The starting design is a nanobody (VHH) modelled against a Myb-like domain-containing protein from Asteroideae. It sits across the target's helices, with its framework against the loop that follows them.

Target: MASSSNWTWEQNKAFENSLVAYNNDPDRFQKIAKLLGKTVEDVKLHYQNLVDDVKAIEEGKVPLPNYKGGDAQECNKKK

Starting nanobody: QVQLVESGGGMVQPGGSLRLSCAASGFTFSFFFMSWVRRAPGKGPEWVSVISPFGALTSYADSVEGRFTISRDNAKNTLYLQMNSLKPEDTALYYCARIDYYGRRFIPDYWGQGTQVTVSS

Numbering is sequential along each chain, rather than by an antibody scheme. The binder's CDR1 meets target Trp9, while CDR2 hydrogen-bonds to target Glu16 through Ser52 and the backbone of residues 54 to 56. Binder Phe33, Val50, Leu57, Ile99 and Phe106 cover a hydrophobic strip formed by target Leu50, Val51, Val54 and Ile57, and the framework rests on target Val62 and Leu64.

Every structure here, and every gain, loss or tie, is computed rather than measured. Each mutant makes swaps in the template, the best binder so far.

## Mutant 1

With leucine in place of Ile99 and arginine in place of Tyr101, predicted binding barely moves. Leu99 still touches target Ile57, and Arg101 trades a hydrogen bond to target Asp53 for a salt bridge. The pose shifts, but both positions keep their partners, which may explain the tie. The template stays.

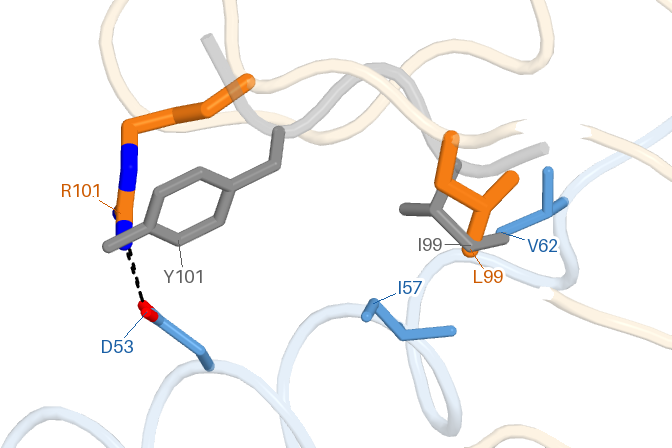
Leucine in place of Ile99 and arginine in place of Tyr101 near target Asp53 and Ile57, with old side chains gray, new ones orange and target residues blue. These views use one predicted model apiece and draw its polar contacts as dashes; the text counts only contacts that most of the models share.

## Mutant 2

Once tryptophan is in place of Val50, phenylalanine in place of Leu57 and phenylalanine in place of Tyr101, binding is expected to fall sharply. No reliable pose emerges. Larger rings may crowd the hydrophobic strip, and Phe101 lacks the hydroxyl to hydrogen-bond with target Asp53.

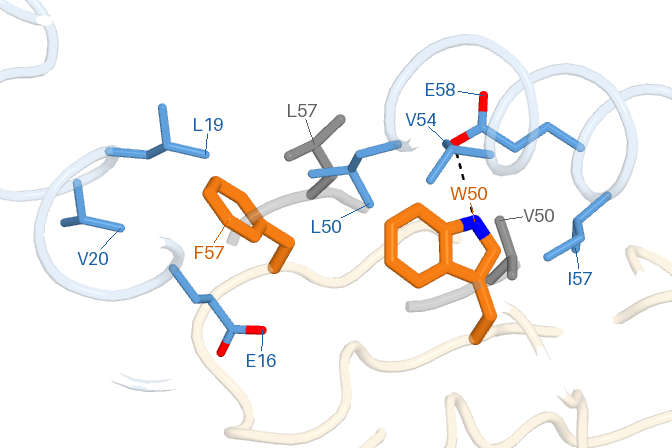
Phenylalanine in place of Leu57 and tryptophan in place of Val50, with target Leu50, Val54 and Ile57.

## Mutant 3

For glycine in place of Ala56 and lysine in place of Tyr101, modelled affinity is higher than the template's. Gly56 keeps the backbone bond to target Glu16 but gives up packing against Glu16 and Leu19, while Lys101 has no steady partner. In the shifted pose, binder Ser52 reaches target Leu50 and binder Pro108 reaches target Pro63. These mixed changes do not clearly explain the gain. This mutant becomes the template.

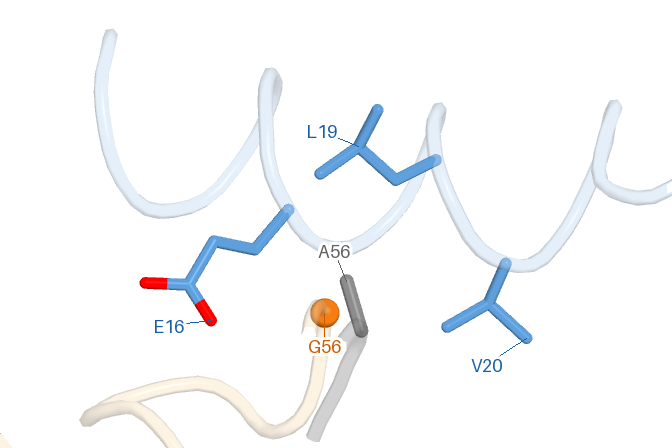
Glycine in place of Ala56, with target Glu16, Leu19 and Val20.

## Mutant 4

Asparagine in place of Phe33 and leucine in place of Val50 send predicted binding steeply downward. The binder cannot be placed with confidence. Its Phe33 covers target Leu50, Asp53, Val54 and Ile57 in the template, and a small polar amide is probably a poor substitute on that mostly nonpolar surface.

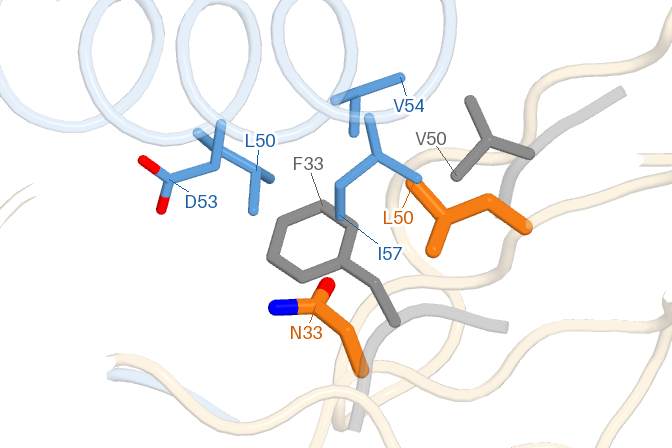
Asparagine in place of Phe33 and leucine in place of Val50, with target Leu50, Val54 and Ile57.

## Mutant 5

With lysine in place of Ser30, alanine in place of Val50 and valine in place of Phe54, binding is expected to decrease greatly. The pose is uncertain. The template's Phe54 lies against target Trp9, Asn12, Lys13 and Glu16, and its Val50 against target Ile57, so shrinking both may loosen two patches at once.

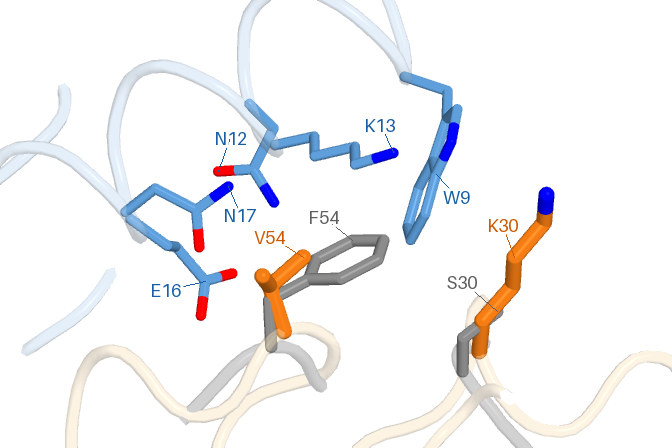
Valine in place of Phe54 and lysine in place of Ser30, with target Trp9, Lys13 and Glu16.

## Mutant 6

Tyrosine in place of each of Ser52, Gly55 and Ser59 gives far lower computed affinity. No dependable pose is found. The small originals hydrogen-bond to target Glu16 and Glu58, and bulky rings plausibly keep CDR2 from approaching closely enough.

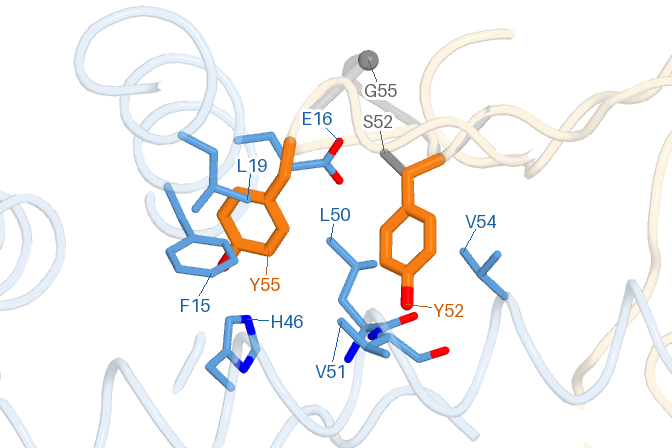
Tyrosines in place of Gly55 and Ser52, laid onto the template's pose, with target Glu16, Leu19 and Leu50.

## Mutant 7

With lysine in place of Pro53, glutamate in place of Ile99 and tryptophan in place of Phe106, modelled binding moves upward. Trp106 keeps the packing on target Asp53, Ala56 and Ile57 and adds a hydrogen bond to Asp53, something a phenyl ring cannot offer. Glu99 still touches target Ile57, and Lys53 only grazes target Glu16. The new bond may help, though no swap is tested alone. All three enter the template.

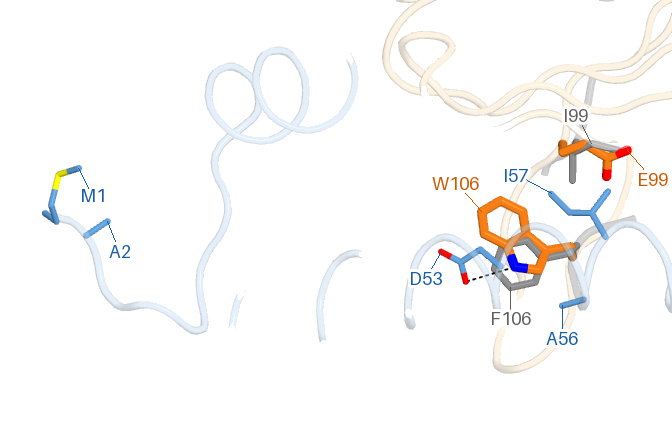
Tryptophan in place of Phe106 and glutamate in place of Ile99, with target Asp53, Ala56 and Ile57.

## Mutant 8

Given histidine in place of Phe31, isoleucine in place of Leu57 and alanine in place of Pro108, binding is expected to decrease. His31 adds a hydrogen bond to target Trp9, Ile57 exchanges target Val51 for Leu19 and Tyr47, and Ala108 lets go of target Pro63. The pose shifts, bringing binder Glu99 into a salt bridge with target Lys61. Isoleucine's different branching may fit the strip less well, despite these new polar contacts.

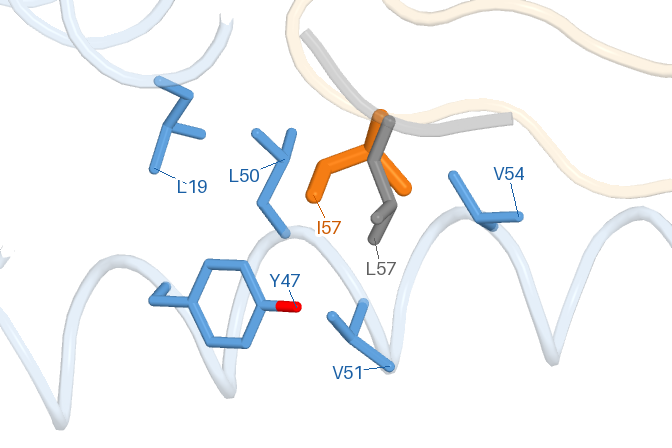
Isoleucine in place of Leu57, with target Leu19, Tyr47, Leu50, Val51 and Val54.

## Mutant 9

For arginine in place of Ser52, tyrosine in place of Phe54 and aspartate in place of Leu57, predicted affinity is far lower. The model settles on no clear pose. Asp57 would bring a charge against target Leu50, Val51 and Val54, and arginine may be too long for the serine's spot beside target Glu16.

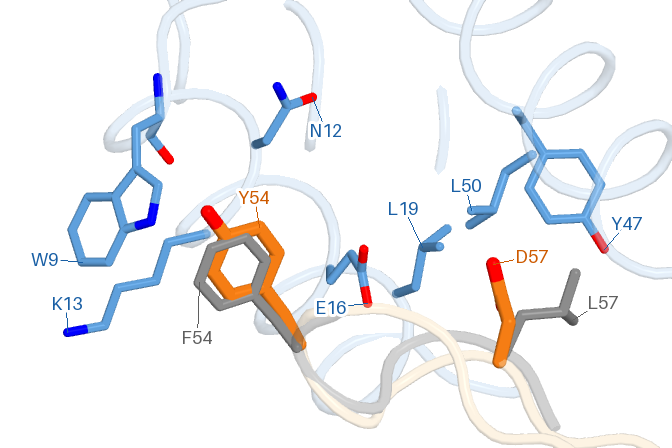
Tyrosine in place of Phe54 and aspartate in place of Leu57, laid onto the template's pose, with target Trp9, Glu16 and Leu50.

## Mutant 10

Valine in place of Ser30 and arginine in place of Phe54 move computed binding far downward. The placement becomes unreliable. Both original residues touch target Trp9; valine lacks the serine's hydrogen-bonding hydroxyl, and flexible, charged arginine probably cannot reproduce the ring's fit.

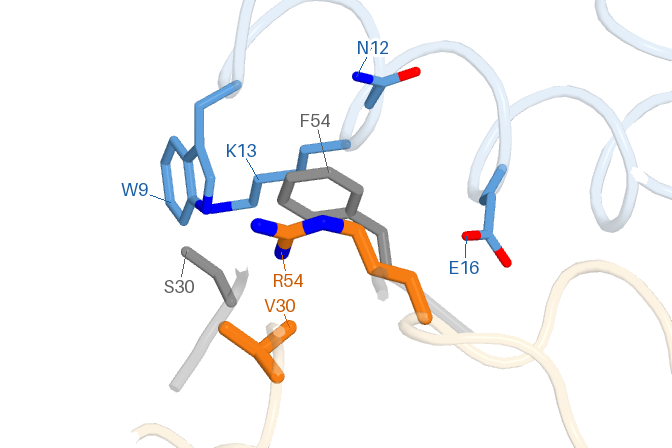
Arginine in place of Phe54 and valine in place of Ser30, with target Trp9, Asn12 and Lys13.

## Mutant 11

With alanine in place of Ser30 and leucine in place of Tyr110, binding is expected to stay about level. Ala30 touches target Trp9 without the hydrogen bond, suggesting that bond is dispensable. Leu110 loses only a glancing contact with target Asn76. Neither swap is kept.

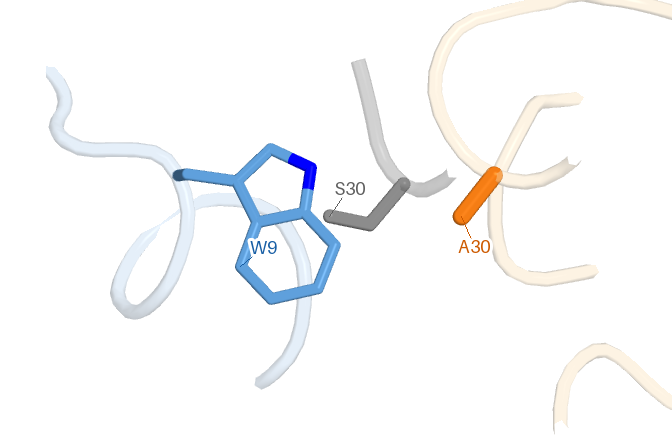
Alanine in place of Ser30, with target Trp9.

## Mutant 12

Tyrosine in place of Ser52, tryptophan in place of Glu99 and arginine in place of Trp106 give much lower modelled affinity. There is no trustworthy pose. Tyr52 may crowd target Glu16, while the CDR3 swaps could disrupt packing around target Ile57.

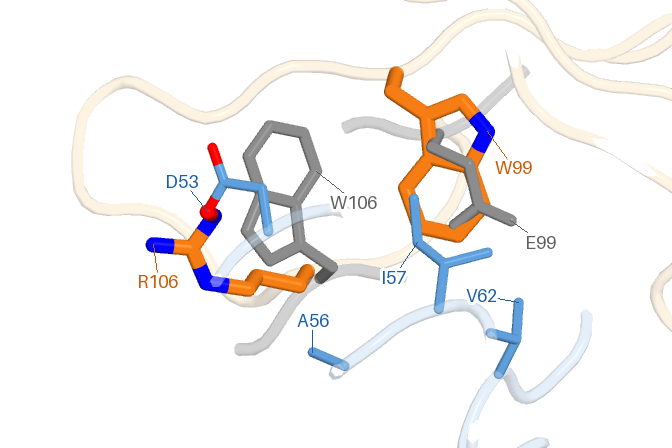
Arginine in place of Trp106 and tryptophan in place of Glu99, with target Asp53, Ala56 and Ile57.

## Mutant 13

With lysine in place of Gly55, valine in place of Leu57 and asparagine in place of Asp100, predicted binding drops steeply. Yet Lys55 keeps the backbone bond to target Glu16, Val57 keeps leucine's partners, and position 100 still has no steady contact. The shifted binder loses packing on target Val62 and Pro63, but the contacts hardly explain so large a fall.

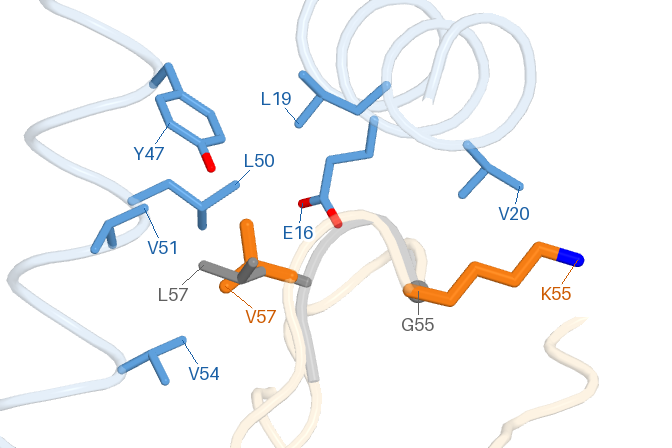
Valine in place of Leu57 and lysine in place of Gly55, with target Glu16, Leu50 and Val54.

## Mutant 14

Once tryptophan is in place of Tyr102 and lysine in place of Asp109, binding is expected to hold roughly steady. Position 102 has no stable partner either way, and position 109 goes from brushing target Lys78 and Lys79 to brushing Glu74 and Cys75. Both seem peripheral, and the template is unchanged.

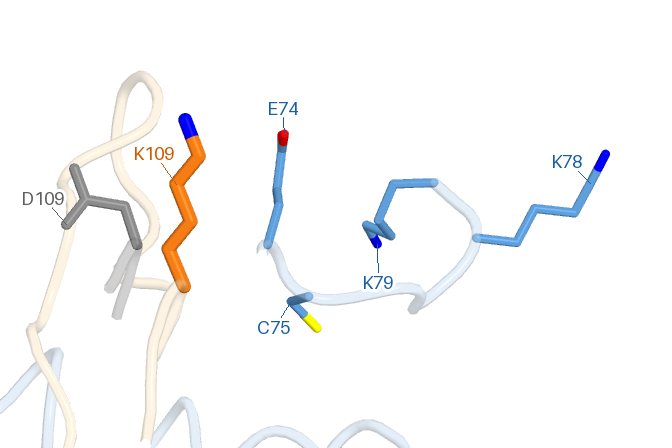
Lysine in place of Asp109, with target Glu74, Cys75, Lys78 and Lys79.

## Mutant 15

For arginine in place of both Lys53 and Phe54, with methionine in place of Glu99, computed affinity is far lower. No convincing pose remains. As in mutant 10, Arg54 removes the ring beside target Trp9 and would put positive charge near target Lys13, a plausible shared cause.

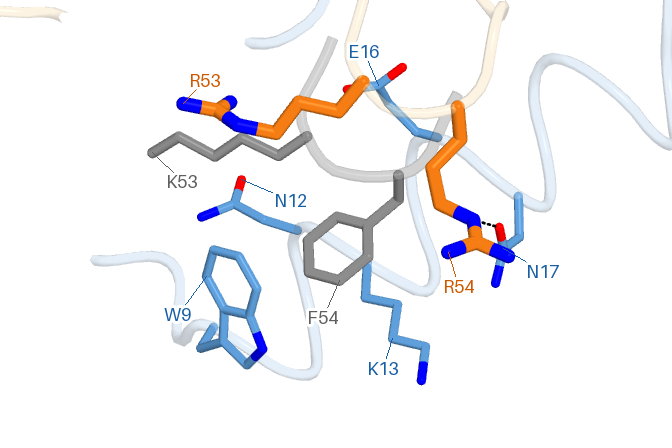
Arginines in place of Phe54 and Lys53, with target Trp9, Lys13 and Glu16.

## Mutant 16

Threonine in place of Ser52, alanine in place of Gly56 and phenylalanine in place of Trp106 move modelled binding neither clearly up nor down. Thr52 keeps the bond to target Glu16 and reaches target Leu50. Binder Ala56 regains packing on target Glu16 and Leu19, while Phe106 loses the bond to target Asp53 and contact with target Ala56. Gains and losses may cancel, and the template stays.

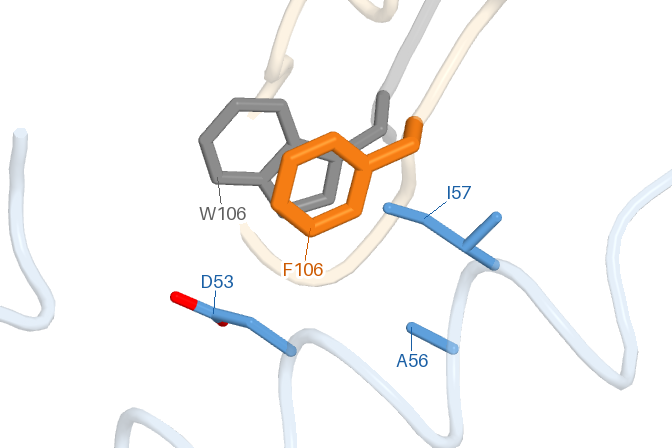
Phenylalanine in place of Trp106, with target Asp53, Ala56 and Ile57.

## Mutant 17

With aspartate in place of Phe31, threonine in place of Ser52 and alanine in place of Pro108, binding is expected to increase. Thr52 again bonds to target Glu16 and touches target Leu50, a pairing that suits its hydroxyl and methyl groups. Asp31 only skims target Trp9, and Ala108 leaves target Pro63. The credit cannot be assigned to one swap, and all three join the template.

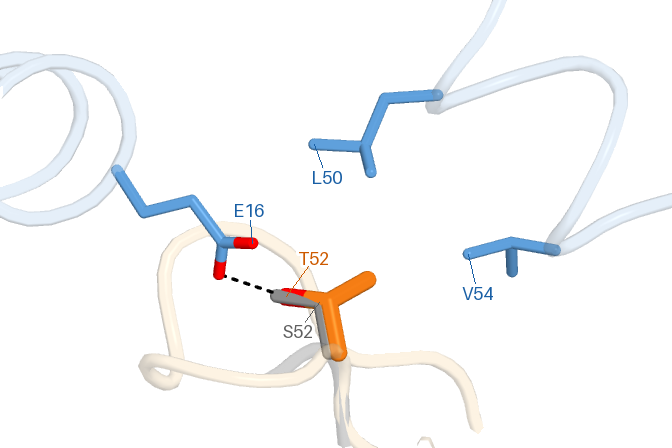
Threonine in place of Ser52, with target Glu16, Leu50 and Val54.

## Mutant 18

Proline in place of Ser35, alanine in place of Gly55 and isoleucine in place of Trp106 give lower predicted affinity. Pro35 loses a faint contact with target Ile57, Ala55 retains the bond to target Glu16, and Ile106 holds target Asp53 and Ile57 while adding Ala56. The contacts show no clear cause, though proline in a strand or the loss of glycine could strain the backbone.

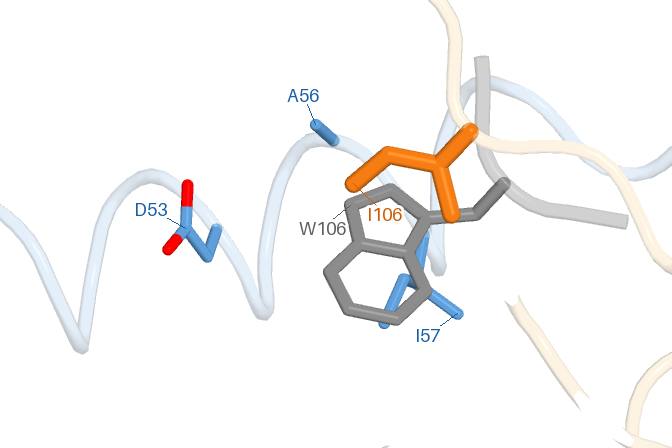
Isoleucine in place of Trp106, with target Asp53, Ala56 and Ile57.

## Mutant 19

With tyrosine in place of Ser30 and isoleucine in place of Gly55, computed binding moves downward. Tyr30 leans on target Trp9 instead of hydrogen-bonding to it. Ile55 keeps the bond to target Glu16 and reaches target Val20, but binder Pro45 slips off target Leu64. Every mutant replacing Gly55 fares worse, hinting that this turn needs glycine's backbone freedom.

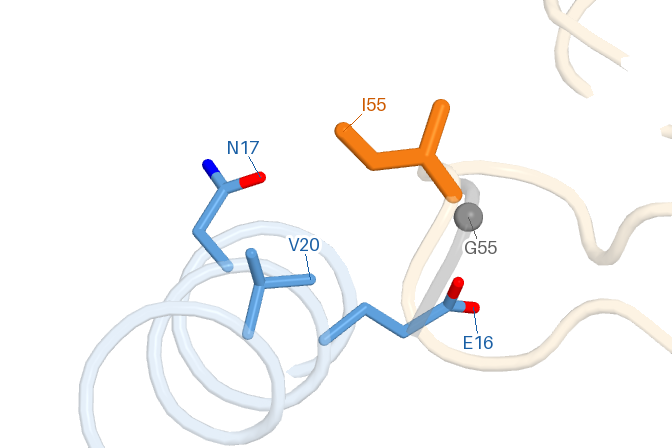
Isoleucine in place of Gly55, with target Glu16, Asn17 and Val20.

## The resulting design

Mutant 17 is the best overall, with a confidently modelled interface and far better predicted binding than the start. It combines the swaps of mutants 3, 7 and 17.

Final nanobody: QVQLVESGGGMVQPGGSLRLSCAASGFTFSDFFMSWVRRAPGKGPEWVSVITKFGGLTSYADSVEGRFTISRDNAKNTLYLQMNSLKPEDTALYYCAREDKYGRRWIADYWGQGTQVTVSS

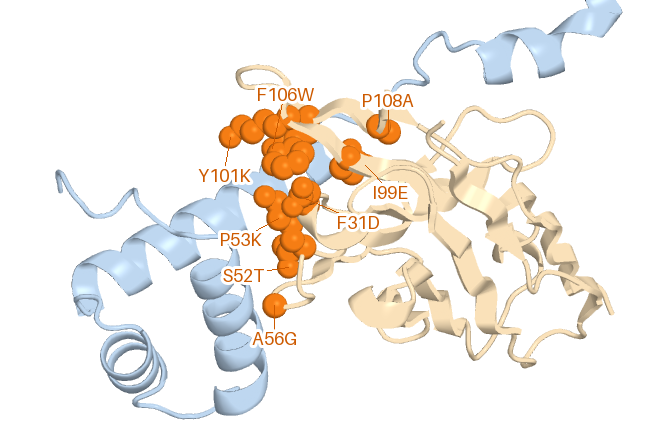
The final complex, with the target pale blue, the binder pale orange and side chains that differ from the start as orange spheres.

Because swaps always come in groups, preferences at single positions are inferences. The predictions favor a compact CDR2 around target Glu16: threonine or serine at binder position 52, phenylalanine at 54 beside target Trp9, and glycine at 55, with glycine or alanine at 56. Over the target's hydrophobic strip, they favor keeping binder Phe33, Val50 and Leu57.

Near target Asp53 and Ile57, the favored binder has an aromatic residue at 106, glutamate at 99 and lysine at 101. In the final model, Lys101 forms a salt bridge with target Asp53, while Trp106 packs there without its earlier hydrogen bond. Binder positions 30, 31, 102 and 108 to 110 appear more forgiving.

The predictions argue against bulky residues at binder position 52, any side chain at 55, and replacing Phe54. They also disfavor adding polarity or changing side-chain shape at 33, 50 and 57, where the binder meets the hydrophobic strip.